Target, a bacterial polymerase nucleotidyl transferase domain-containing protein: MTKGEKECIIQTIKIKNDRRKIIMRTTRKENRIIKLLSKEISEFLGDNLVSITLFGSKARGNFDKDSDIDILIVVHNKNRKIREKLYDILFNIDPYYDYRISLKLLSTFEYQKNVEMNSPFIENLNRDGVRL

Starting binder, a 117-residue nanobody: QVQLAESGGGLVQPGGSLRLSCSASGGEFENYAMGWYRQAPGKQRELVASISTLGLGLTNYADSVKGRFTISRDNVEKRVYLEMNNLKPEDTAVYYCNARNRRSQYWGQGTQVTVSS

Predicted structure:
């Protein structure tokens, strides 16, 4: 097995495990709400969307129902209208904060700055984050 | 801006049923999520059921009432309902209608539900 083939297999396994981790780390109701939120955000953002990632304690395998569901949204271009619409989407889905969802919005510029600085946030995200 | 009025409370025996109604006036009813809270003596107010603004009828329930309580809304008549079945003494409380948007929330005056053993 060449080094490139080994890295390809490892990447494929990570992607599969990330989907399974979402199911194992969150309740059935939480998974349904996260999927709906991801779908609505993706439809709104279209080509502006780079990624949606679960992070924080739920991504690390914490099943405590009191833990926040932390969602990172990376977009090409960020402005106040986009932020307001994302919070409208969240409100329409979870108006009583039953799921304790927290949104974090970064532009690709802000995300790249974190990568270049090797911030603790990026290290934790790369280790534990689950792409949605 | 929104005024809420509850009705349908009363005294009922364990195992019985009640239907609470909340009428809304003022504001844009369709833009509000709706909820029912309850508060028993000496306890904090708790959310028992909620229904979203999306028109898809996304609902959520406290674990203690799942399978027994049903929330619904009528956007034409501007009403929200709480159907309560198989009532227990633990359900005894003042029940409050709640309406909210992103900036504000509004409360009714409450209606007493008493389940006596």

Numbering ran sequentially along each chain, not by an antibody scheme. All structures and outcomes were predicted and may not reflect real binding.

The site comprised a target loop carrying P95, Y96 and D98, plus helical residues including E84, Y87, D88, F91 and N92. Binder Y37, L47, S50, N98 and R100 surrounded target Y96, while binder R102 reached the helix.

## Round 1

T53Y, in CDR2, was predicted to harm binding. The threonine had hydrogen-bonded to target N92. The variant could not be placed reliably, perhaps because the ring was too bulky beside the helix.

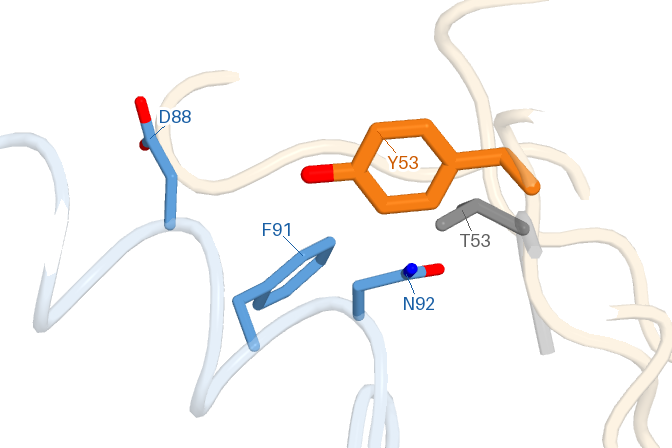
T53Y near target D88, F91 and N92, with the old side chain gray, the new one orange and target residues blue. In every panel, a dashed line is a polar contact in that particular model; the description keeps to bonds found in a majority of the models.

## Round 2

The edits were S52P in CDR2 and N98R in CDR3, and the computed verdict was strongly destabilizing for binding. Binder S52 had grazed target N92 and P95, while N98 had packed against target Y96 and hydrogen-bonded to it twice. No dependable pose emerged, and either edit could have been responsible.

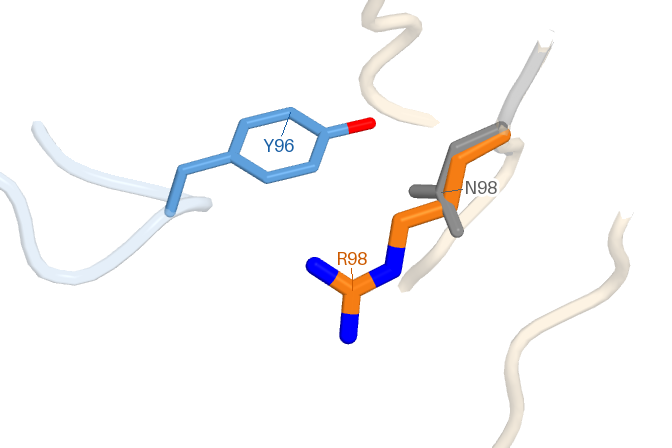
N98R beside target Y96, overlaid on the earlier design's pose.

## Round 3

Given S50R in CDR2, the model expected diminished binding. The small serine had sat against target Y96. Arginine probably needed more room than that spot offered, though the uncertain pose left this unconfirmed.

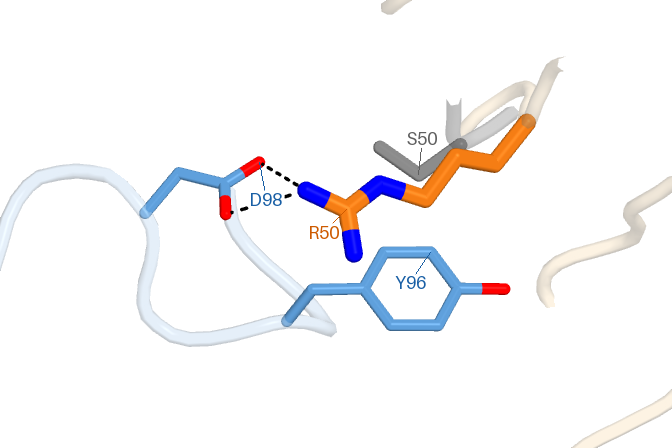
S50R near target Y96 and D98.

## Round 4

Predicted affinity following T53A and R100K turned out lower. Alanine removed the hydroxyl at the contact with target N92, and lysine replaced a CDR3 arginine that had lain against target F91 and Y96. The complex was too uncertain to separate their effects.

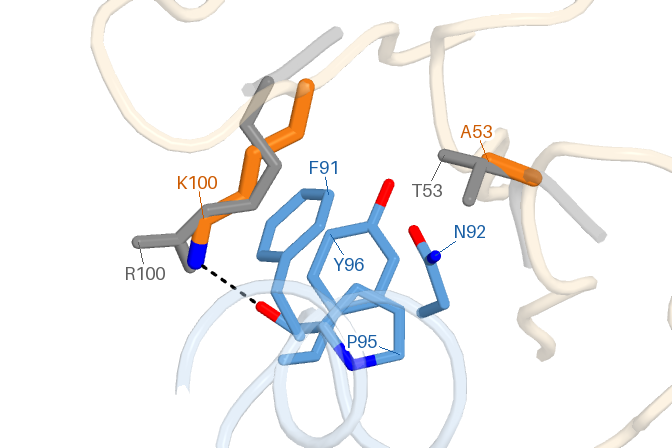
R100K and T53A with target F91, N92, P95 and Y96.

## Round 5

Next to the working design, still the starting sequence, the R100Y and N101V variant was predicted to bind far worse. Binder R100 had packed on target F91 and Y96, whereas N101 only brushed F91. A rigid ring may have fitted less well than a flexible chain, but no reliable pose showed this.

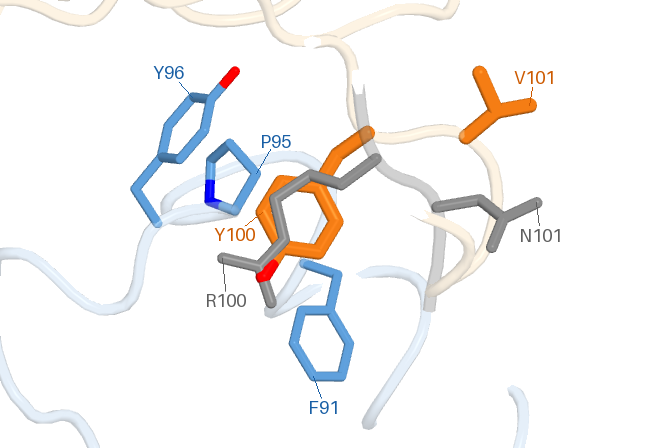
R100Y and N101V near target F91, P95 and Y96.

## Round 6

For modelled binding, N98F was very harmful, and the binder had no convincing placement. Phenylalanine could not reproduce the asparagine's side-chain hydrogen bond to target Y96, and its bulk probably crowded that residue.

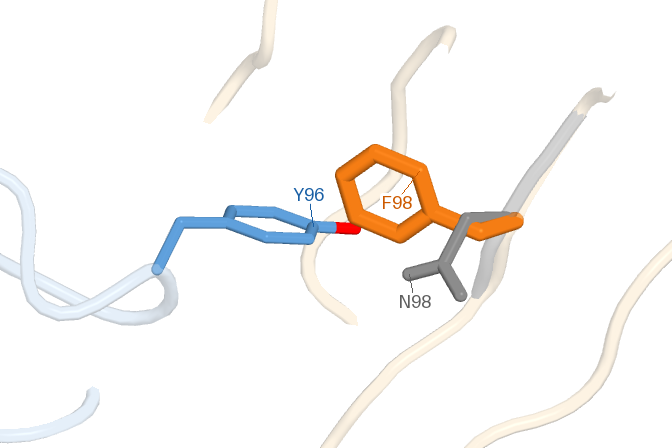
N98F beside target Y96, superimposed on the earlier pose.

## Round 7

The edit was T53A alone, and the computed verdict was stabilizing for binding. The hydrogen bond to target N92 disappeared and alanine made no lasting contact, so the contacts did not explain the gain. The result suggested that round 4's loss had involved R100K. T53A entered the working design.

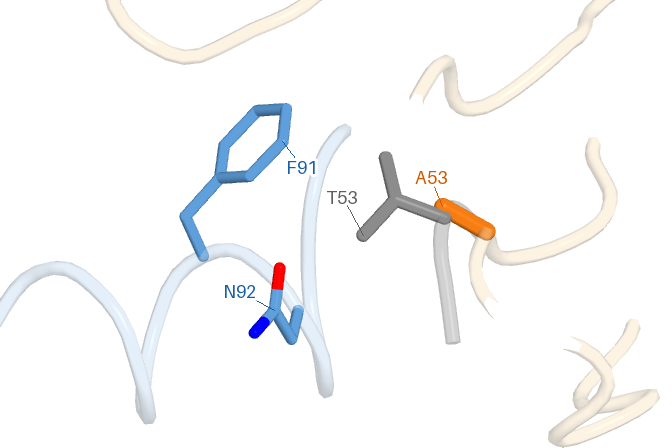
T53A near target F91 and N92.

## Round 8

Given M34F in CDR1 and S52T, the model expected improved binding. Binder F34 only skimmed target Y96, as methionine had, but T52 now packed on target P95, plausibly through its added methyl. Binder L56 took over from L58 against target I93, and binder N60 moved its hydrogen bond from target D98 to Y99. Both edits were kept, their separate contributions unknown.

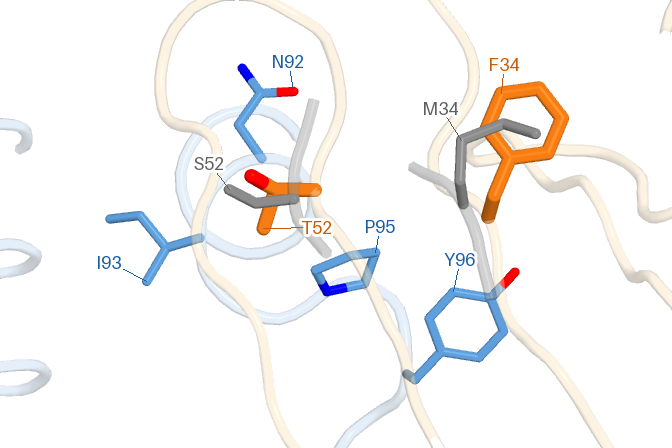
S52T and M34F with target N92, I93, P95 and Y96.

## Round 9

Predicted affinity following L58I, in CDR2, turned out much lower. Both side chains lightly touched target I33, L36 and I93, and only leucine reached target R32. Farther away, binder R102 lost its salt bridge to target E84. The local contacts hardly accounted for so large a drop.

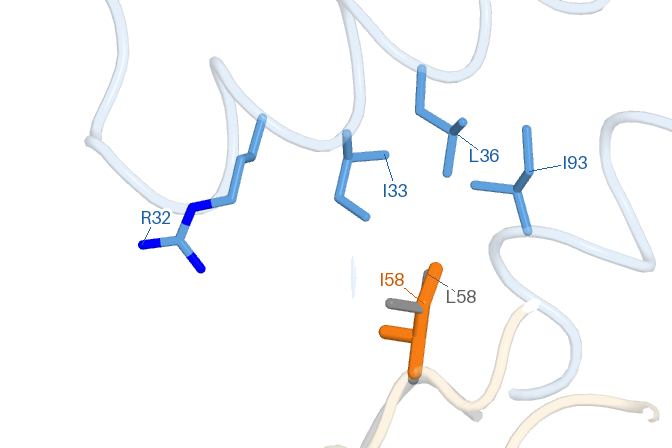
L58I among target R32, I33, L36 and I93.

## Round 10

Next to the working design, the A99P variant was predicted to bind far worse. This CDR3 alanine had scarcely met target Y96. The pose became unreliable, possibly because proline distorted the backbone between binder N98 and R100, which both held Y96.

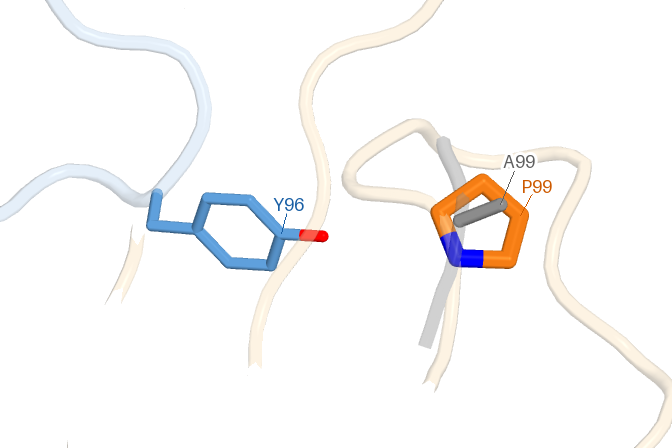
A99P near target Y96, overlaid on the earlier pose.

## Round 11

Together, N98K and A99T were very harmful to modelled binding, leaving no trustworthy pose. Binder A99 had contributed little contact, so the likelier cause was again the loss of N98, whose short amide suited target Y96.

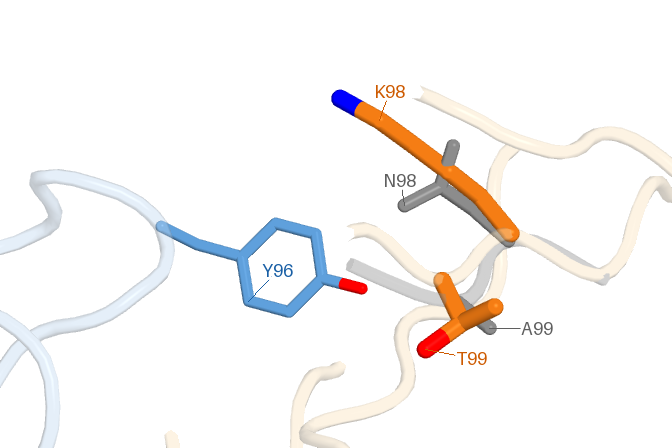
N98K and A99T near target Y96, laid onto the earlier pose.

## Round 12

The edits were G35R in CDR1 and R102F in CDR3, and the computed verdict was strongly destabilizing for binding. Binder G35 had hydrogen-bonded to target Y96 through its backbone. R102 had formed salt bridges with target E84 and D88 and packed on Y87 and F91. Crowding at the first position or lost charge at the second could have explained the unresolved pose.

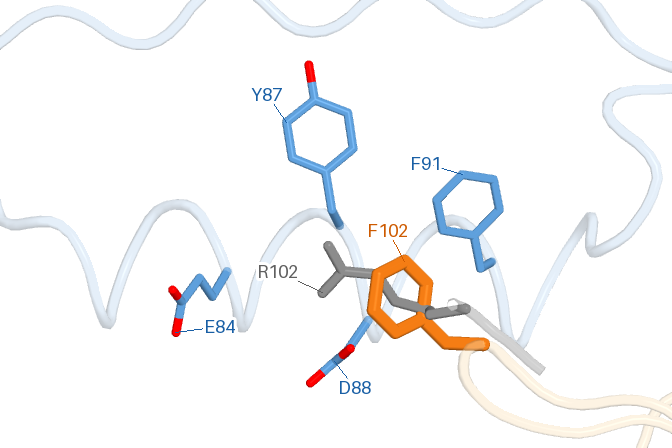
R102F with target E84, Y87, D88 and F91.

## Round 13

Given F34Y, N98L and R100Y, the model expected greatly diminished binding and found no firm placement. Binder F34 had been marginal to the interface, but the other edits replaced two partners of target Y96, including the arginine that by then hydrogen-bonded to target P95's backbone. No single edit could be blamed.

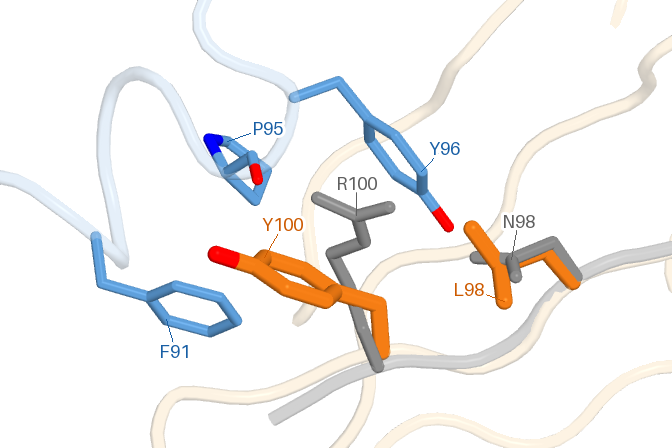
R100Y and N98L with target F91, P95 and Y96, superimposed on the earlier pose.

## Round 14

Predicted affinity following L58I, R100K and N101T turned out higher. Binder I58 packed on target I33, K100 preserved the arginine's contacts, and T101 still only grazed target F91. Binder T59 gained a backbone hydrogen bond to target K29, and binder K66 no longer sat near that like charge.

All three edits were carried forward. L58I and R100K had each appeared in poorer variants, so their effects apparently depended on the surrounding sequence, and no edit earned individual credit.

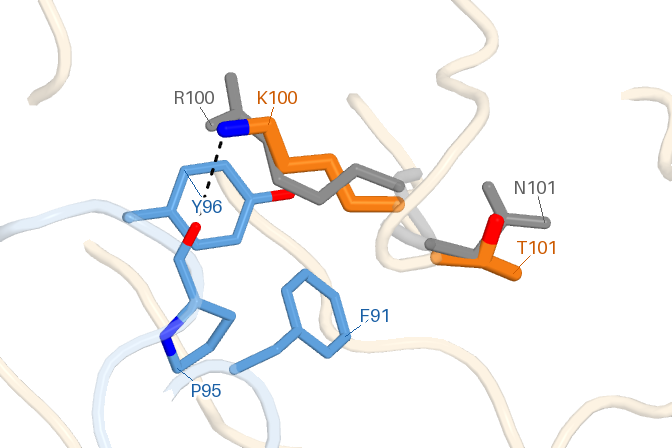
R100K and N101T near target F91, P95 and Y96.

## Round 15

Next to the working design, the G57P variant was predicted to bind better. Neither residue made steady target contact, but binder L54 now packed on target N92. Proline may have stiffened CDR2 in a useful shape. The edit was kept.

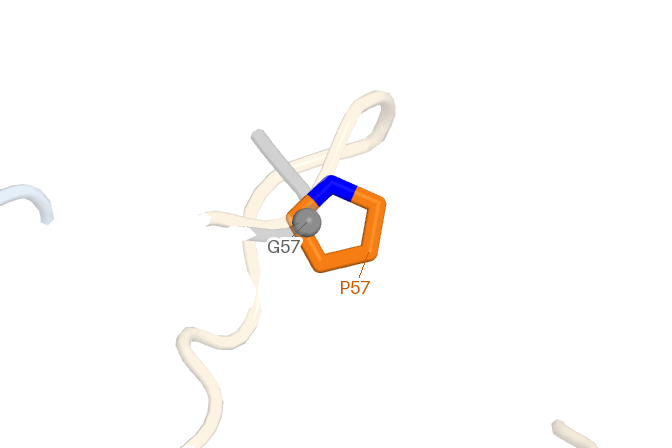
G57P, with no target residue close enough to draw.

## The final design

The best design carried M34F, S52T, T53A, G57P, L58I, R100K and N101T. It had a confidently modelled interface and was predicted to bind far better than the start.

Final sequence: QVQLAESGGGLVQPGGSLRLSCSASGGEFENYAFGWYRQAPGKQRELVASITALGLPITNYADSVKGRFTISRDNVEKRVYLEMNNLKPEDTAVYYCNAKTRRSQYWGQGTQVTVSS

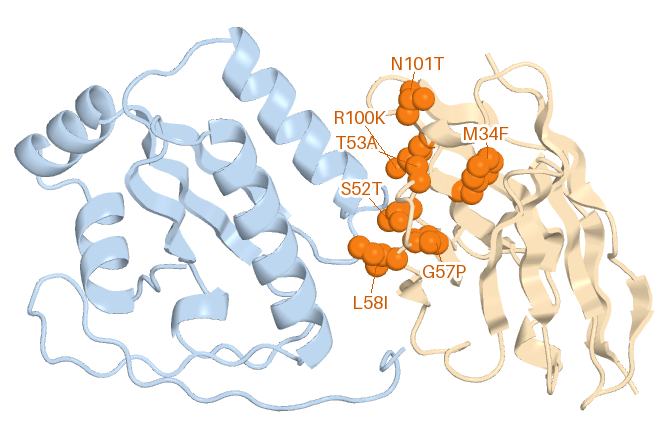
The final complex, with the target pale blue, the binder pale orange and changed side chains as orange spheres.

The predictions favored enclosing target Y96 with binder Y37 and L47, small residues at 35 and 50, and asparagine at 98. Along the helix they favored long, positive side chains: binder K100 against target F91 and Y96, R102 pairing with target E84 and D88, and R103 with E84.

In CDR2, the preferred design had threonine at 52 against target P95, alanine at 53, proline at 57 and, alongside K100 and T101, isoleucine at 58 against target I33. The changes to avoid were replacing binder N98, bulk at 50 or 53, and proline at 99. Tyrosine at 100, arginine at 35 and phenylalanine at 102 were also suspect, though tested only in combinations.